Target, a BrnT family toxin: MAKARFEWDSEKDQDNQKKHGVSFASAQFSFTDPNRVIAEDLSHSGTEKRYYCFGRVRDGILTVRFTYRGQVIRIFGAGYWRKGRQIYEQENKIHKRASRKIKDRY

Starting nanobody: QVQLQESGGGLVQPGGSLRLSCAASGFTFDLFYMSWVRQAPGEGREWVSSIDGLSGRTYYADSVKGRFTIARDNVKNTLYLLMDSLKSDDTAVYYCARKDIITNRYSWGQGTQVTVSS

In silico complex, binder last:
Amino acid sequence: MAKARFEWDSEKDQDNQKKHGVSFASAQFSFTDPNRVIAEDLSHSGTEKRYYCFGRVRDGILTVRFTYRGQVIRIFGAGYWRKGRQIYEQENKIHKRASRKIKDRY
Amino acid sequence: QVQLQESGGGLVQPGGSLRLSCAASGFTFDLFYMSWVRQAPGEGREWVSSIDGLSGRTYYADSVKGRFTIARDNVKNTLYLLMDSLKSDDTAVYYCARKDIITNRYSWGQGTQVTVSS
């Protein structure tokens, strides 16, 4: 695995813990899940691209919001999100089909 | 916008080797899972191999396991497929692919033709 560095704003981390019960220190472990899924947040229209990581942390699939620059992952939100769990489960069903053809839906 | 350009295909004899390349731009390459997919004449597209961006973990279809090697260079934003021990069944157009998870759409290039001729 390529070495990735993590950073975050301590105030946002504290707020996230109060709102969602998830620390960013814990959220970084979603990236070590070999089955995690990375997606671009296409609803974001700003100058800096935003991403999701969907990965297993403890008993659930965590959705982690981050930006990525210079091989640094900057976490700015994390929570257990039902849609993120659904995406994780659907995408991992595909990865476990190593010998199966990919359907072209377009 | 996502752009993928495949190259390195050609005509080769059975048992031969080829190295395919895919130049990628328009997205943060090293974050994303990348795949090779092939399409033989008159058939649907068949998944060949995938490689994870951050972990580098690799996956292969049973039909190519042991013969093909997927690799990536995150500095050059390039995906590779090293193909050894080629068979006539490997004849296809090979595409480099990235799936957009949120829209459930694939981005792929023009493809590169691999022909294994006895």

The site combined target strands carrying Val37, Ile38, Ala39, Tyr51, Phe66 and Tyr68 with helical Glu91 and the tail beyond it. The nanobody's CDR1 lay against the aromatic residues, CDR2 near Arg36, CDR3 across Ala39 and Glu91, and its framework against the tail. Numbering is sequential along each chain, not by an antibody scheme. All structures and effects on binding were computed, not measured.

## Mutant 1

L31F, N104I and R105F came together. Binder Leu31 had rested on target Tyr51, Phe66 and Tyr68, while the two CDR3 residues only grazed the target. With these replacements, binding was predicted to be far poorer. No reliable pose emerged; phenylalanine may have crowded the aromatic patch, but the causes could not be separated.

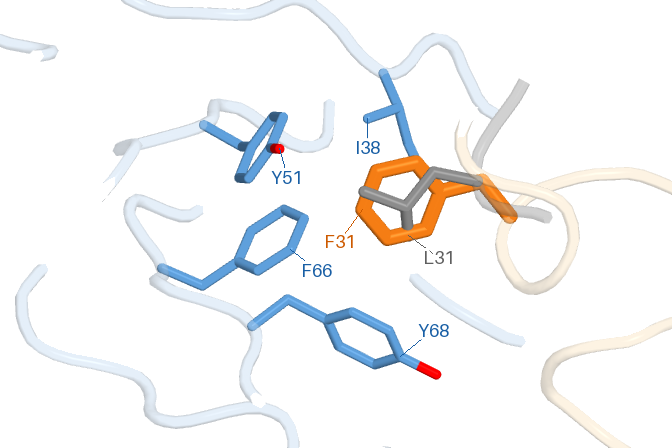
L31F beside target Ile38, Tyr51, Phe66 and Tyr68, with the old side chain gray, the new one orange and target residues blue. The close-ups each come from a single predicted structure, whose polar contacts are dashed; the text counts only contacts that most of the models share.

## Mutant 2

T28F, L54K and R105M changed a threonine hydrogen-bonded to target Tyr51, a leucine against target Arg36 and a peripheral arginine. Following these replacements, the modelled complex was far less stable. Its geometry was uncertain, so a lost hydroxyl and lysine repelling Arg36 were only possible explanations.

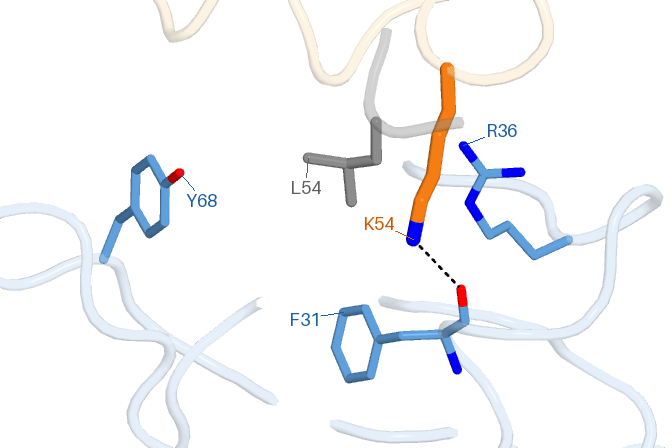
L54K with target Phe31, Arg36 and Tyr68.

## Mutant 3

Y33Q replaced a CDR1 tyrosine that lay against target His95 and hydrogen-bonded to it. The predicted effect on binding was favorable, and this became the running best. Glutamine scarcely reached His95, and binder Asp52 lost its salt bridge to target Arg36, so the contacts did not explain the gain.

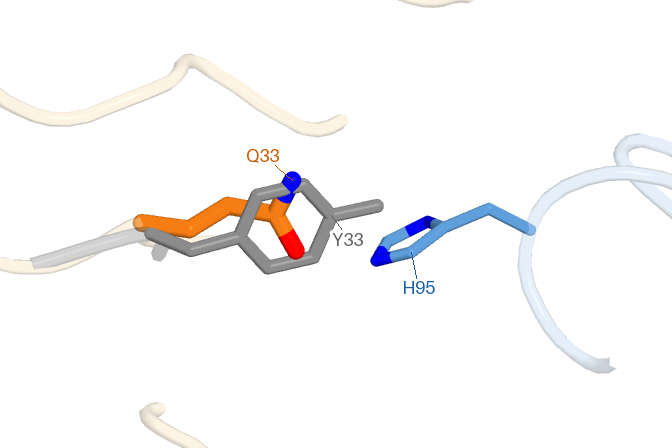
Y33Q beside target His95.

## Mutant 4

K99R exchanged the CDR3 lysine salt-bridged to target Glu91. The complex was predicted to be looser than with the running best. Arginine kept the bridge but approached target Arg105, and binder Ile101 lost contact with target Ala39. The bulkier cation may have disturbed neighbouring packing.

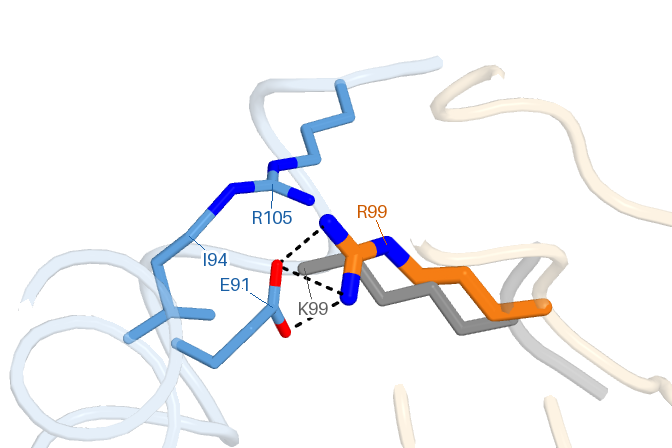
K99R with target Glu91, Ile94 and Arg105.

## Mutant 5

F32Y and K99F accompanied the reversion Q33Y. Binder Phe32 had covered target Ile38, Ala39, Glu40 and Tyr51, Gln33 had brushed His95, and Lys99 had paired with Glu91. The computed call was binding sharply down. No dependable pose resulted, though removing the salt bridge or burying a hydroxyl could have been costly.

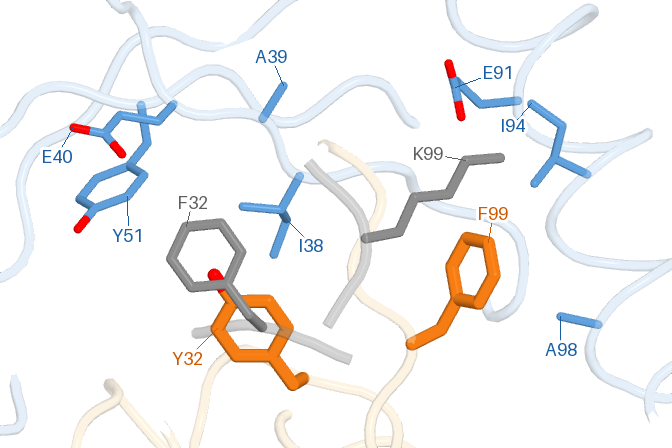
F32Y and K99F with target Ile38, Ala39, Glu40, Tyr51 and Glu91.

## Mutant 6

I102L moved the branch point of a CDR3 side chain resting on target Ala39. With this replacement, binding was expected to be better, and it joined Y33Q in the running best. Leucine kept Ala39 and added target Tyr52, suggesting a better fit at the same size and hydrophobicity.

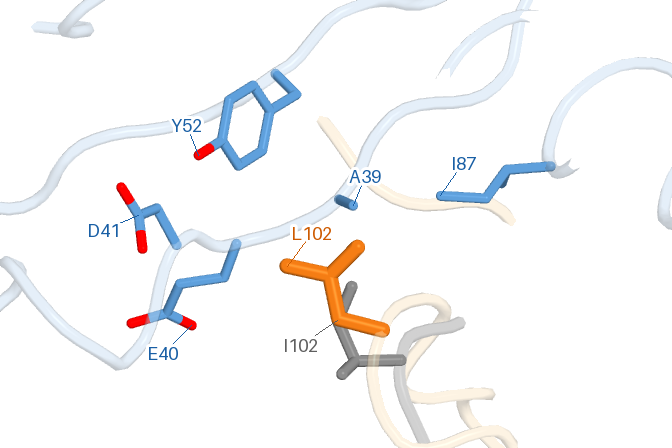
I102L with target Ala39, Tyr52 and Ile87.

## Mutant 7

D30E lengthened a CDR1 acid that touched and hydrogen-bonded to target Tyr68. Afterwards the modelled complex was about equally stable, and Asp30 stayed. Glutamate preserved both interactions, so either carboxylate apparently served.

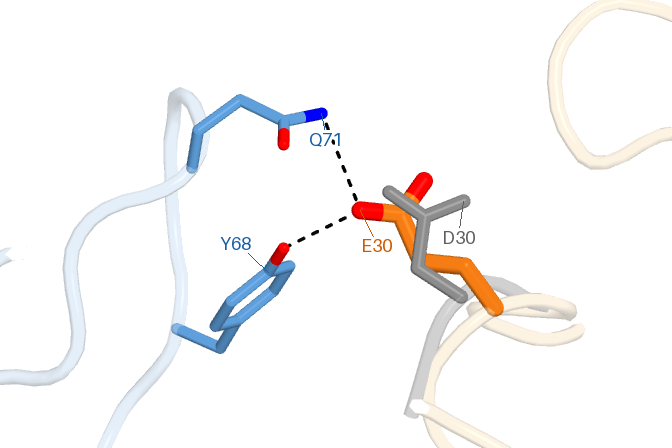
D30E beside target Tyr68 and Gln71.

## Mutant 8

K99R, now alongside Leu102, again replaced the lysine paired with target Glu91. Its computed effect on binding was unfavorable. The bridge survived, but binder Ile101 again left target Ala39, and binder Arg57 left target Pro34. No close like charge appeared this time, making disturbed packing the more consistent explanation.

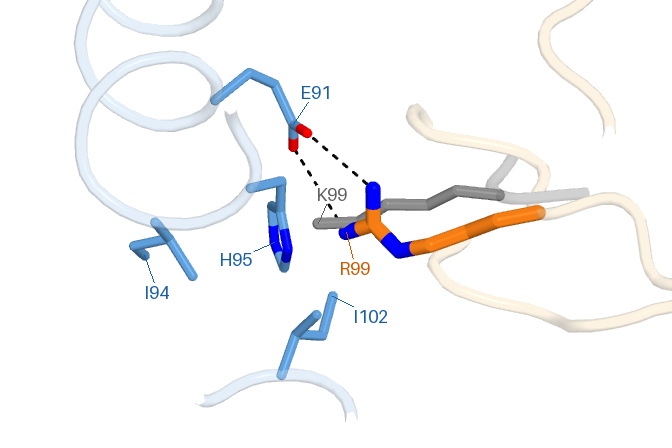
K99R with target Glu91, Ile94 and His95.

## Mutant 9

I101V trimmed a CDR3 residue lying on target Val37, Ala39 and Glu91. The predicted complex was about as tight as with the running best, which was retained. Valine held those contacts and added target Ile87, so the extra methyl group seemed dispensable.

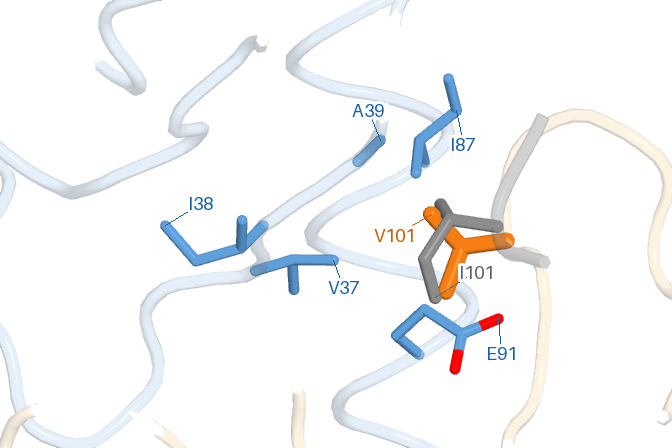
I101V with target Val37, Ala39, Ile87 and Glu91.

## Mutant 10

K99R and I101V were combined with T103R. Binder Lys99 had paired with target Glu91, Ile101 had covered Val37, Ala39 and Glu91, and Thr103 had lacked a steady partner. The call was predicted binding up, and all three were carried forward.

Arg99 kept the bridge and leaned on target His95, Val101 held its predecessor's contacts, and both Arg103 and Leu102 reached target Leu42. Since K99R alone had been unfavorable and I101V neutral, packing by the long Arg103 side chain plausibly helped. However, T103R was never tested alone, and the three may have cooperated.

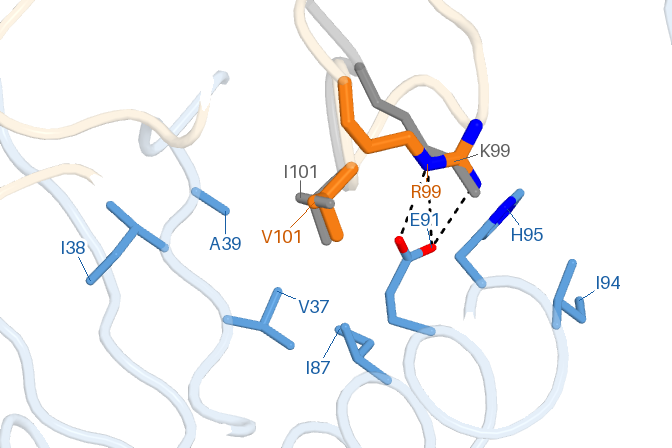
I101V and K99R with target Val37, Ala39, Glu91 and His95.

## Mutant 11

D52I replaced a CDR2 aspartate that skimmed target Pro34 and Arg36. With isoleucine there, binding was predicted to be poorer. It settled against Arg36, but binder Phe32 slipped off target Ile38 and Ala39. That shift, or losing a negative charge near arginine, may have outweighed the new contact.

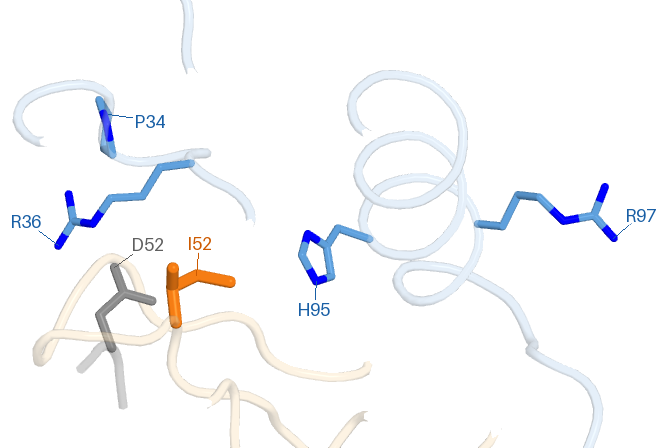
D52I with target Pro34, Arg36 and His95.

## Mutant 12

S55P replaced a CDR2 serine hydrogen-bonded to target Arg36. Following this replacement, the computed complex was less stable. Proline bonded to Arg36 through its backbone, but the missing hydroxyl or a stiffer loop may have suited the site less.

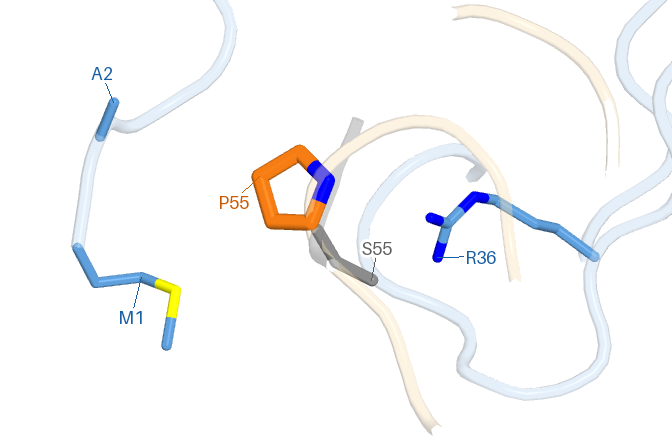
S55P with target Met1, Ala2 and Arg36.

## Mutant 13

V101F put a ring where binder valine had met target Val37, Ala39 and Glu91. The predicted effect on binding was strongly unfavorable. Phenylalanine lost Ala39, and binder Leu102 came away from target Leu42. A space accepting valine or isoleucine was probably too small for it.

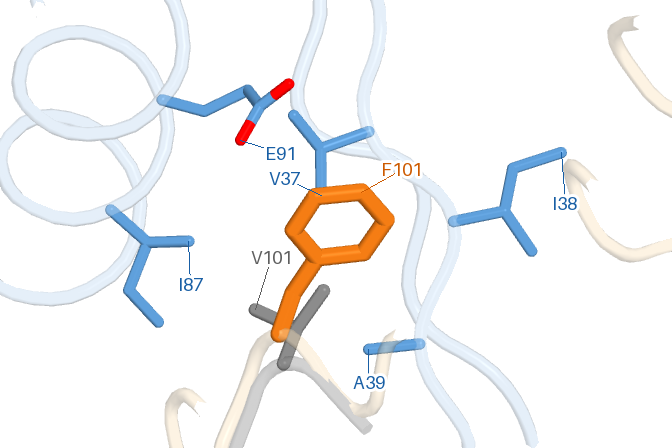
V101F with target Val37, Ala39 and Glu91.

## Mutant 14

D30T, L54W and L102I spanned all three CDRs. Binder Asp30 had bonded to target Tyr68, Leu54 now lay on target Phe31 and Tyr68, and Leu102 touched Ala39, Leu42 and Tyr52. The complex was predicted to be far looser than with the running best.

Tryptophan spread across the target's aromatic patch, but Thr30 lost the hydrogen bond and binder Ile102 missed Leu42 and Tyr52. Broader packing apparently did not offset these losses, though no single replacement could be blamed.

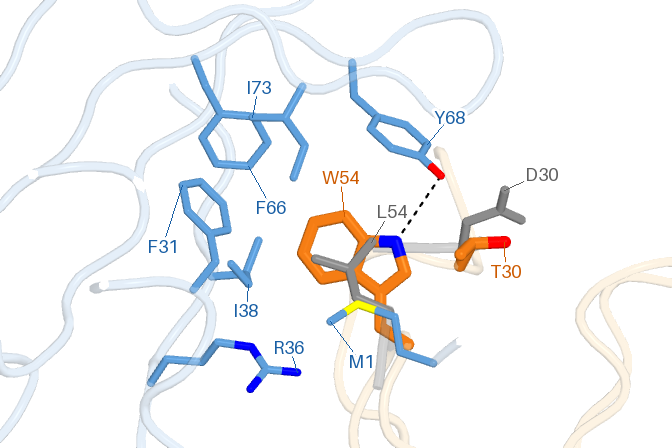
L54W and D30T with target Met1, Phe31, Phe66, Tyr68 and Ile73.

## Mutant 15

Q33I changed a binder glutamine that by now had no lasting target contact. The computed call was binding flat, and Gln33 stayed. Isoleucine found no steady partner either, which probably explained the tolerance.

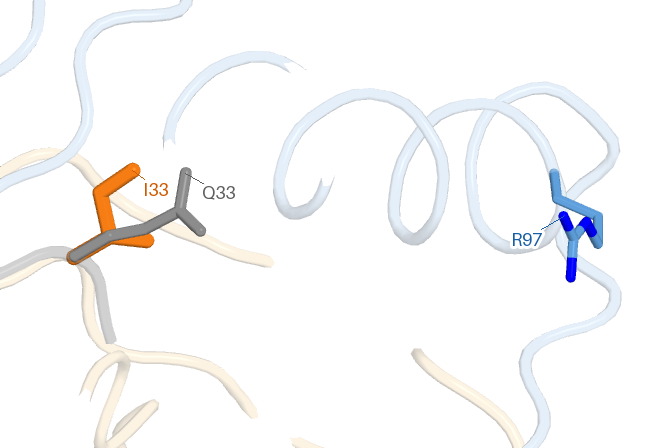
Q33I near target Arg97.

## Mutant 16

L54P replaced the CDR2 leucine resting on target Phe31 and Tyr68. With proline there, binding was expected to be far poorer. It met target Met1 and Arg36 instead, while binder Gly53 and Ser55 lost their hydrogen bonds to Arg36, suggesting a distorted loop.

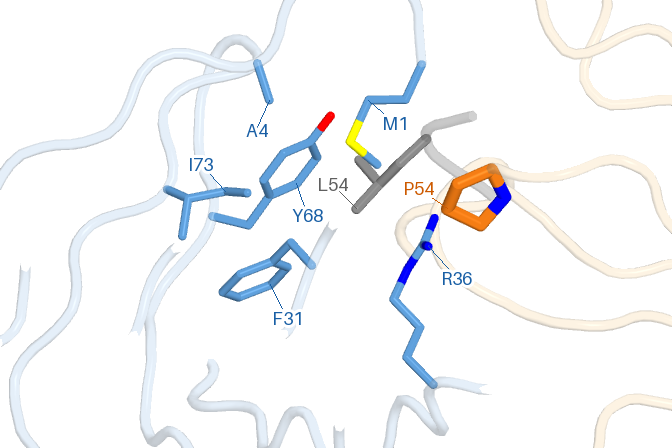
L54P with target Met1, Phe31, Arg36 and Tyr68.

## The overall best

The best design was mutant 10, carrying Y33Q, K99R, I101V, I102L and T103R. Its interface was confidently modelled and its predicted binding far better than the start's.

Its sequence: QVQLQESGGGLVQPGGSLRLSCAASGFTFDLFQMSWVRQAPGEGREWVSSIDGLSGRTYYADSVKGRFTIARDNVKNTLYLLMDSLKSDDTAVYYCARRDVLRNRYSWGQGTQVTVSS

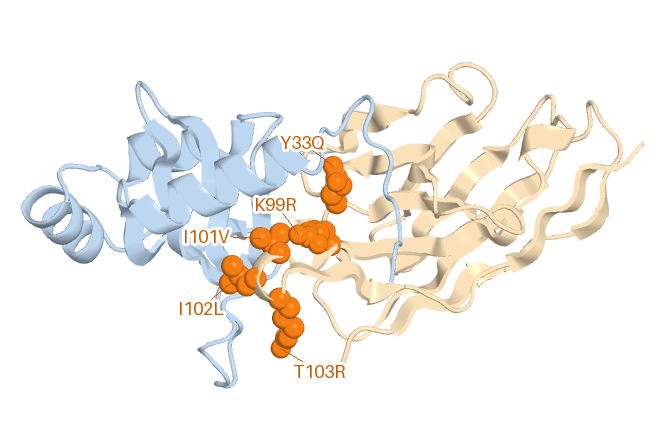
The final complex, with the target pale blue, the binder pale orange and changed side chains as orange spheres.

The predictions favored modest aliphatic side chains in CDR3: valine or isoleucine at 101 over target Val37 and Ala39, and leucine at 102 reaching Leu42 and Tyr52. They favored a cation at 99 facing target Glu91, with arginine preferred only alongside Val101 and Arg103. At 33, glutamine or isoleucine served, and tyrosine was unnecessary.

The favored CDR1 kept Thr28 and a carboxylate at 30 for hydrogen bonds to target Tyr51 and Tyr68, with Leu31 and Phe32 supplying hydrophobic packing, although 28, 31 and 32 were changed only in combinations. The favored CDR2 kept Leu54 on the target's aromatics, and Asp52 and Ser55 near target Arg36. The predictions argued against an aromatic ring at 101, isoleucine at 52, and proline at 54 or 55.